# Engineering an Antibody Fv Against Gar1

The target is Methanobrevibacter H/ACA RNA-protein complex component Gar1: MSMNYLGTVLHISNSGKLIARSNTTPPSGAFIYNNDKNKVGKIANVFGPTKKPFIAINLFKSVDKNSFLSADDLYVSLNSQKRKRRGQHGKKKKKKN

The starting Fv, numbered sequentially along its heavy (H:) and light (L:) chains, is: VH: EVQLQQSGAELVRPGALVKLSCKASGFTDDFFAIHWVKQRPEQGLELIGWINAVIGLSIYDPKFQDKASITADTSSNTAYLQLSSLTSEDTAVYYCARVGPKRRLYWGQGTTLTVSS VL: DIKMTQSPSSMSASLGESVTITCKASRDISKRLSWYQQKPWKSPKTLIYYTDKLADGVPSRFSGSGSGQDYSLTISSLESDDTATYYCLQLYERPLTFGSGTKLELK

The two are predicted to dock like this:
Amino acid sequence: MSMNYLGTVLHISNSGKLIARSNTTPPSGAFIYNNDKNKVGKIANVFGPTKKPFIAINLFKSVDKNSFLSADDLYVSLNSQKRKRRGQHGKKKKKKN
Amino acid sequence: EVQLQQSGAELVRPGALVKLSCKASGFTDDFFAIHWVKQRPEQGLELIGWINAVIGLSIYDPKFQDKASITADTSSNTAYLQLSSLTSEDTAVYYCARVGPKRRLYWGQGTTLTVSS
Amino acid sequence: DIKMTQSPSSMSASLGESVTITCKASRDISKRLSWYQQKPWKSPKTLIYYTDKLADGVPSRFSGSGSGQDYSLTISSLESDDTATYYCLQLYERPLTFGSGTKLELK
């Protein structure tokens, strides 16, 4: 499975989302994995500075949110997003980051 | 690389208040999360609490909720442990520690606090 | 909170022997377990992180193993420099919790 480094955990938000910091803007809706290569959730939002965005992640119900520590590494799967994005190349959509 | 430099030894009277510091350097990430650990002579390691400096949240072990106050100054990468109403039970070495990549804990050198009448 | 039960509390061993120290967690900690060596008047030194990964500069005669709730540190070919107190620490969730320590003396 091909995975890219996403960034590191900051904290759990008031709404129960896992908040991370990254050096890149990941694809929206991408699946997120922990350091054990277990799938833990999906990207909900990307916000903040373009060069170092905040990433909000919806954790799956089965995932123990107390098991995340600040500075934990997170990973994102390229394969599902690469396949999805081939047919949806961003010719028609322009987004500021 | 990562260094945790703690303030010098303290000798204080019972009932006093003391503020210990822990300056962090060599970080490569945006996090500043510092734990404080107490060790009495010939005894084990006790977690006092920790701070997530990014969001300003401090969490304490129940034993220390009325004893300790943990704060941080992110502009100087320094965390602080304030201990109040000191007694002889507070005589200990106090360590700061930071969780880094792969959940490794990095330790400061320790600060000796002596509470003596 | 996750309770860490470390045993034994103390031991004596001879140079060249092998010893094993154990830690049991009150819940599954998914290998988020580290081991520290502390010599008198010194801060703890990381030996092992993530159950079985040696920290830089740590001799290979130190090894760690375990999973779930049960973890161990093995020190083979004991040297006089190994006289110290050893602690485990779970880093699965906060609050982080330590074992009570194992004092190792060499004869």

All structures and binding outcomes here are computed rather than measured.

Trial 1. Swapped into the starting Fv, H:Pro101→Lys/L:Arg94→Leu leaves predicted binding essentially unaltered. Where proline has no stable contact, H:Lys101 hydrogen-bonds to Tyr5 and forms a salt bridge with Asp73 (unprefixed residues are Gar1's). L:Leu94 rests against Leu69, as arginine does. The new polar contacts may only repay the cost of shedding water. The starting Fv remains the parent sequence, the best design so far.

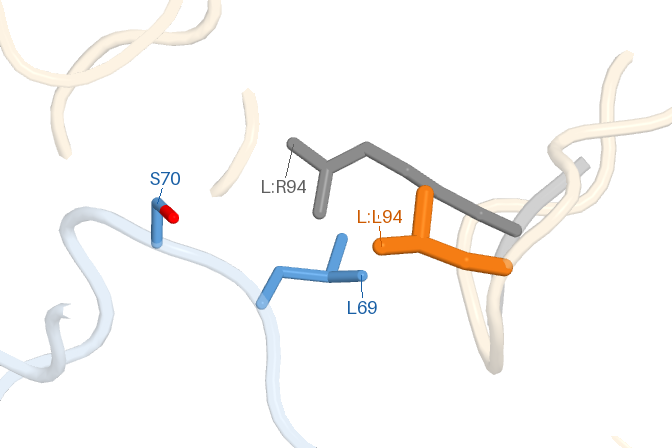
L:Arg94→Leu is shown near Leu69 and Ser70, with the old side chain gray, the new one orange and target residues blue. Throughout, dashed lines are the polar contacts of just the one model drawn; the text goes by what most predictions agree on, which may be fewer bonds.

Trial 2. If H:Phe31→Ser/H:Arg103→Asn is tested, it should fall far behind the parent sequence. H:Phe31 lies against Leu10 and Ser70, while H:Arg103 hydrogen-bonds to the Ser67 backbone, touches Leu69 and pairs with Asp72. The variant cannot be placed reliably, but its shorter, neutral side chains probably sacrifice both packing and charge pairing.

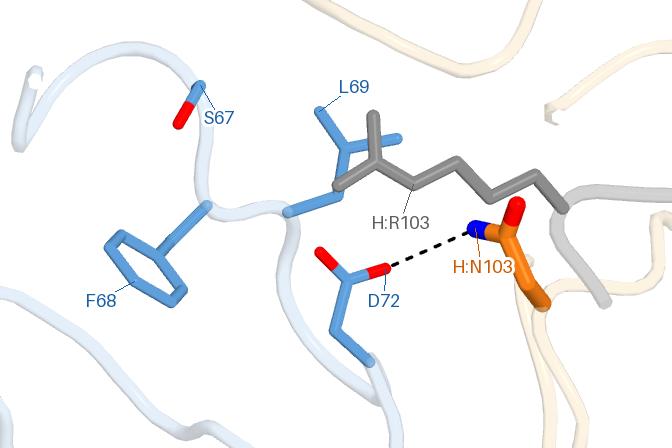
H:Arg103→Asn is shown with Ser67, Leu69 and Asp72.

Trial 3. The sequence containing L:Arg32→Asp/L:Arg94→Asp is predicted to bind much more loosely. In the parent sequence, L:Arg32 pairs with Asp36 and L:Arg94 leans on Leu69. No dependable binding geometry emerges, though aspartates would plausibly repel the first partner and suit the hydrophobic second poorly.

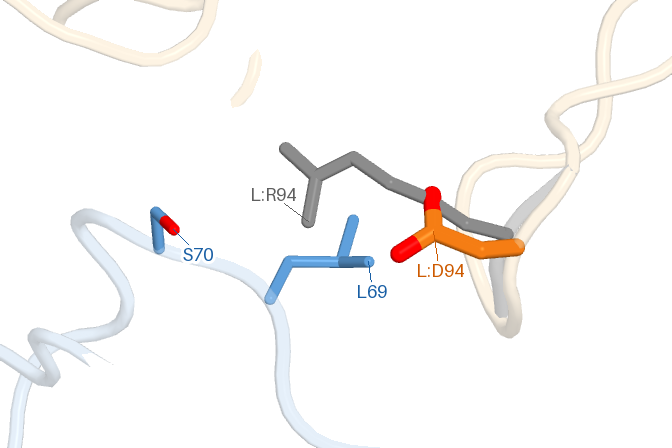
L:Arg94→Asp is overlaid on the parent pose beside Leu69 and Ser70.

Trial 4. Calculations indicate that H:Phe31→Trp/L:Tyr50→Lys disfavors complex formation. The original rings supply packing against Leu10 and Ser70 and a hydrogen bond to Asp36, respectively. Tryptophan may be too bulky, or lysine a poor substitute despite its complementary charge; the variant's uncertain placement leaves this open. The parent sequence stands.

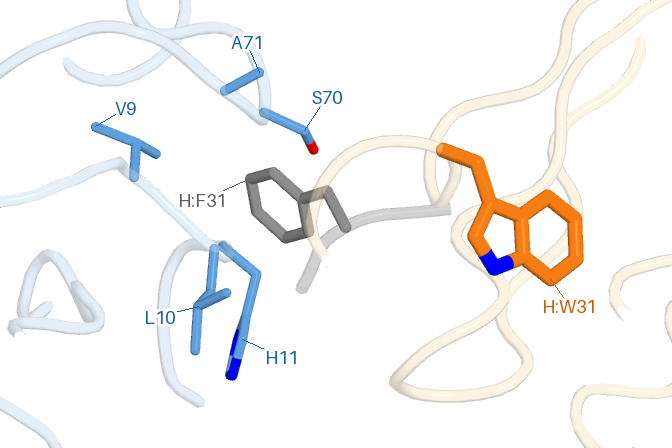
H:Phe31→Trp is overlaid on the parent pose near Leu10, Ser70 and Ala71.

Trial 5. Introduced into the parent sequence, H:Ile55→Asp/L:Glu93→Ser boosts predicted binding. L:Glu93 sits near the similarly charged Asp64, so serine probably relieves repulsion while keeping contact with Asn66 and adding Ser67. H:Asp55 only grazes His11, where isoleucine packs. Elsewhere, H:Asn52 gains a hydrogen bond to His11 and H:Val99 meets Leu69, although L:Tyr92 leaves Ser67. Both changes are kept.

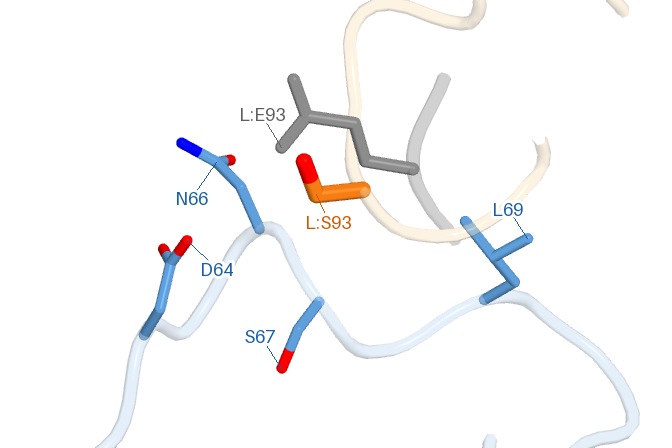
L:Glu93→Ser is shown with Asp64, Asn66 and Ser67.

Trial 6. If tested, H:Phe32→Gln/H:Val99→Met should trail the parent sequence. H:Gln32 merely brushes the Thr8–Leu10 strand, where phenylalanine has no stable contact, and H:Met99 loses valine's packing against Leu69. The Fv shifts, and H:Asn52 trades His11 for the Leu10 backbone. The longer methionine may fit poorly.

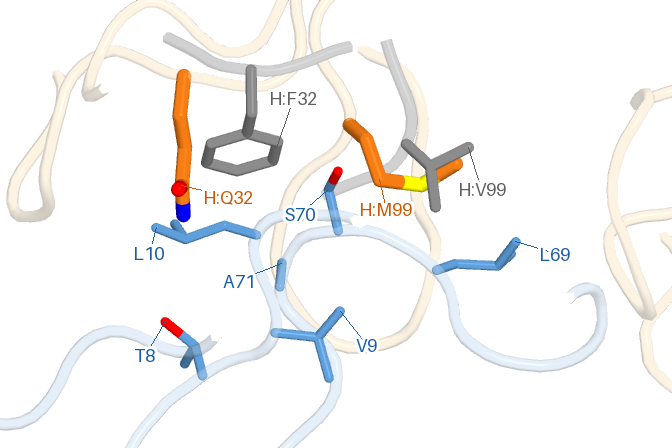
H:Phe32→Gln/H:Val99→Met is shown with Thr8, Leu10, Leu69 and Ala71.

Trial 7. The sequence containing H:Leu57→Gly/H:Arg103→Val/L:Ser93→Asn is expected to bind far more weakly. H:Leu57 hardly reaches Asn14, whereas L:Ser93 contacts Asn66 and Ser67. The variant yields no trustworthy complex, but valine cannot reproduce arginine's bonds to Ser67 and Asp72, making it the likeliest cause.

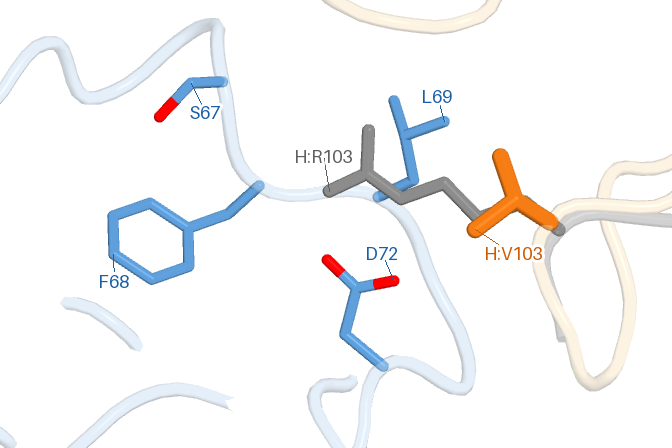
H:Arg103→Val is overlaid on the parent pose beside Ser67, Leu69 and Asp72.

Trial 8. Calculations indicate that H:Phe32→Asp/L:Ser93→Glu strongly disfavors complex formation. The geometry is unresolved, but replacing the serine beside Asn66 and Ser67 could restore repulsion from Asp64. Since the starting Fv accommodates that glutamate, H:Asp32 probably contributes too, although the phenylalanine it replaces has no lasting target contact.

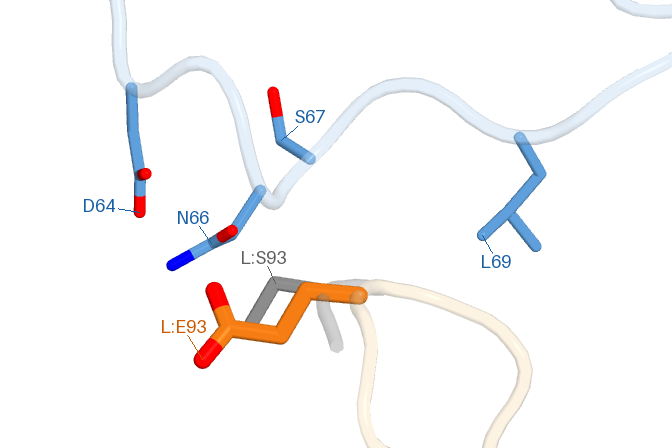
L:Ser93→Glu is shown with Asp64, Asn66 and Ser67.

Trial 9. Swapped into the parent sequence, H:Val54→Ser/L:Arg94→Leu strengthens modelled binding. H:Ser54 turns a packing contact with His11 into a hydrogen bond, while H:Asn52 loses its own bond to that ring. L:Leu94 preserves both the backbone hydrogen bond with Asn66 and the packing against Leu69. Because this leucine also appears in the neutral first trial, serine is the likelier contributor, though it is not isolated. Both changes carry forward.

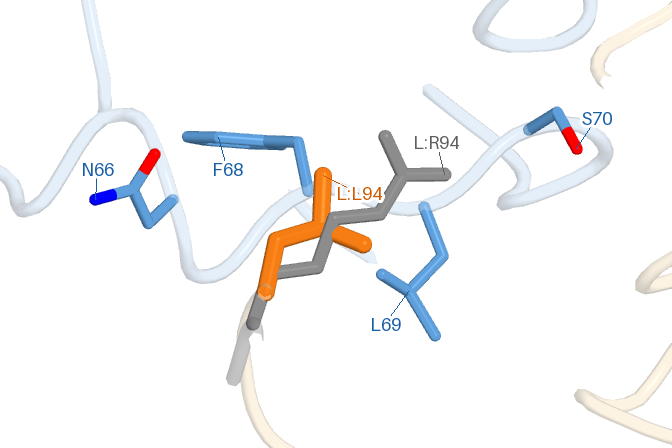
L:Arg94→Leu is shown with Asn66, Phe68 and Leu69.

Trial 10. If H:Phe32→Tyr/H:Val99→Leu/H:Pro101→Lys is tested, it should come out ahead of the parent sequence. Unlike phenylalanine, H:Tyr32 hydrogen-bonds to Thr8 and nestles against Thr8, Leu10, Ser70 and Ala71, while H:Phe31 loses its contacts. H:Leu99 retains Leu69 but gives up a backbone hydrogen bond to Ser70. H:Lys101 again reaches Tyr5 and Asp73. Those contacts bring no net gain in trial 1, which points tentatively to tyrosine. All three changes are adopted.

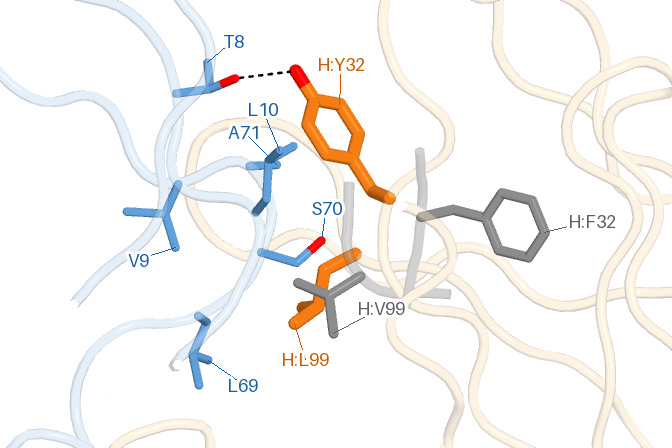
H:Phe32→Tyr/H:Val99→Leu is shown with Thr8, Leu10, Leu69 and Ser70.

Trial 11. The sequence containing H:Phe31→Tyr/H:Leu57→Lys is predicted to bind more tightly. Replacing a now disengaged phenylalanine, H:Tyr31 covers Thr8, Leu10, Arg21 and Ala71, a partly polar strand surface that plausibly suits a hydroxyl-bearing ring. H:Lys57, like leucine, only skims Asn14. H:Asn52 gains a hydrogen bond to Ser70 and H:Ser54 one to the Leu10 backbone, while H:Asp30 loses its salt bridge with Arg21. Both changes are retained.

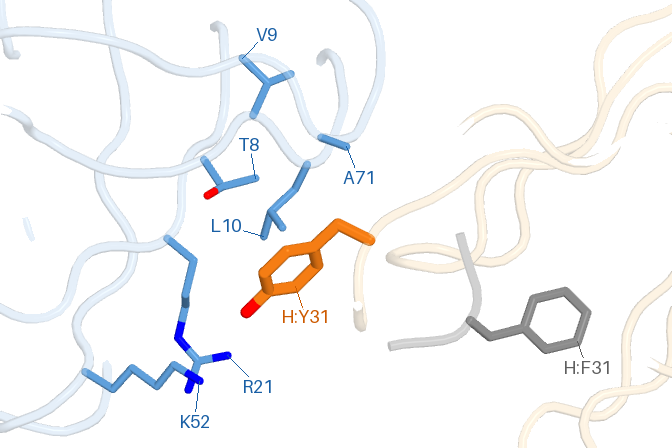
H:Phe31→Tyr is shown near Thr8, Leu10, Arg21 and Ala71, with the earlier Fv overlaid on the new pose.

Trial 12. Calculations indicate that H:Tyr31→Phe/H:Arg103→Gly greatly destabilizes the complex. Phenylalanine keeps only Ala71, and glycine forfeits Ser67, Leu69 and Asp72. L:Arg32 picks up a salt bridge with Asp72, apparently without making up the loss. Both changes probably contribute, and neither is kept.

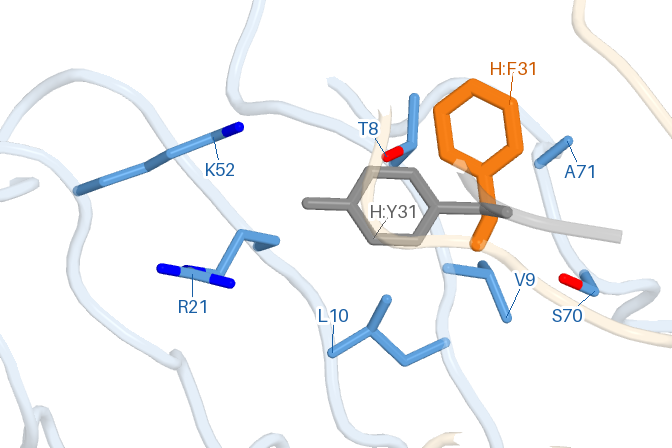
H:Tyr31→Phe is shown with Thr8, Leu10, Arg21 and Ala71.

Trial 13. Placed in the parent sequence, H:Asp55→Ala/L:Leu91→Phe/L:Leu94→Arg severely impairs predicted binding. Yet each position keeps its partners: H:Ala55 touches His11, L:Phe91 grazes Leu69, and L:Arg94 holds Asn66 and Leu69. H:Ser54 loses its hydrogen bond to His11 as H:Asn52 gains one to the Leu10 backbone. These contacts do not explain so large a drop.

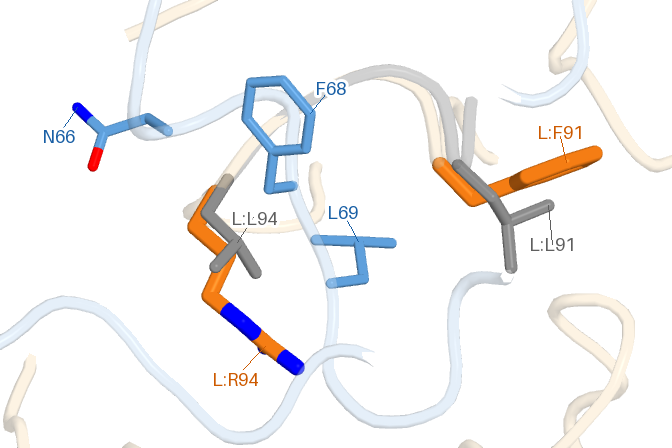
L:Leu91→Phe/L:Leu94→Arg is shown with Asn66, Phe68 and Leu69.

Trial 14. If tested, H:Tyr31→Glu/H:Ser54→Tyr should finish behind the parent sequence. H:Glu31 hydrogen-bonds to Thr8 and touches Leu10, but leaves Arg21 and Ala71. H:Tyr54 lies against Leu10, His11 and Gar1's Phe54 without serine's hydrogen bonds. New bonds from H:Asn52 and H:Asp55 to this strand seem insufficient compensation.

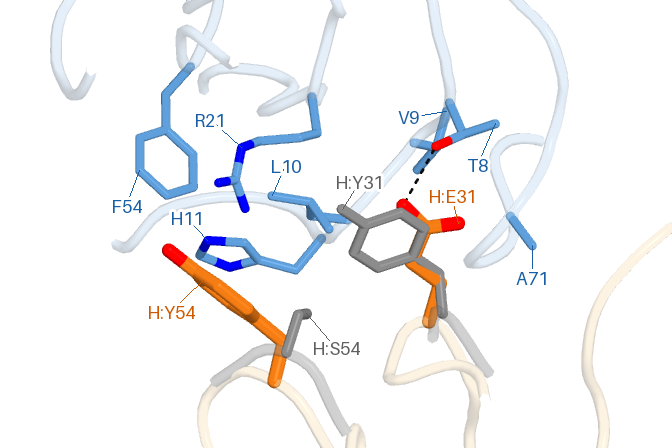
H:Tyr31→Glu/H:Ser54→Tyr is shown with Thr8, Leu10, His11 and Arg21.

Trial 15. The sequence containing L:Lys31→Asn/L:Ala55→Glu is expected to bind about as tightly as the parent sequence. Neither position engages Gar1 consistently before or after, which probably explains the indifference. Neither change is adopted.

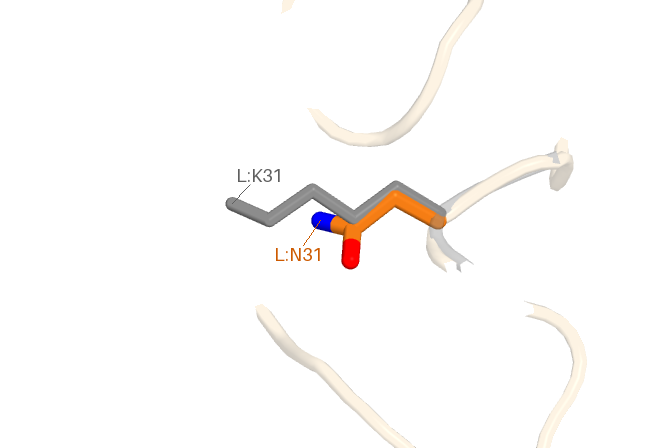
L:Lys31→Asn is shown, with no target residue near enough to draw.

The best design comes from trial 11 and is predicted, with a confidently modelled interface, to bind far better than the starting Fv: VH: EVQLQQSGAELVRPGALVKLSCKASGFTDDYYAIHWVKQRPEQGLELIGWINASDGKSIYDPKFQDKASITADTSSNTAYLQLSSLTSEDTAVYYCARLGKKRRLYWGQGTTLTVSS VL: DIKMTQSPSSMSASLGESVTITCKASRDISKRLSWYQQKPWKSPKTLIYYTDKLADGVPSRFSGSGSGQDYSLTISSLESDDTATYYCLQLYSLPLTFGSGTKLELK

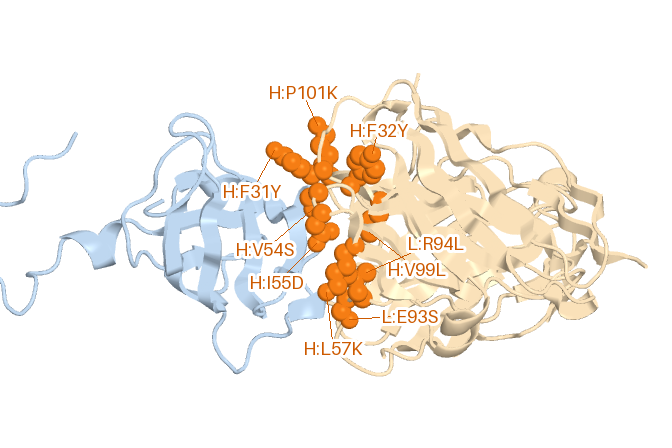
The final complex shows Gar1 in pale blue and the Fv in pale orange, with changed side chains as orange spheres.

Along Gar1's Thr8–His11 strand, the predictions favor an aromatic ring with a hydroxyl, H:Tyr31, and a small hydrogen-bonding residue, H:Ser54, supported by H:Asp55 at His11 and H:Asn52 at nearby Ser70. H:Tyr32 and H:Lys101 remain, but their contacts are not among the final model's main ones.

From Asp64 to Asp72, they favor long, cationic H:Arg103, aliphatic H:Leu99 and L:Leu94 around Leu69, and small, neutral L:Ser93 beside L:Tyr92 at Ser67. L:Arg27 and L:Arg32 supply positive partners for Asp64 and Asp36.

They disfavor replacing H:Arg103, bringing acidic side chains near Asp36, Asp64 or Leu69, and trading H:Ser54's hydrogen bonds for bulk. Because every trial combines changes, each single-position preference remains an inference.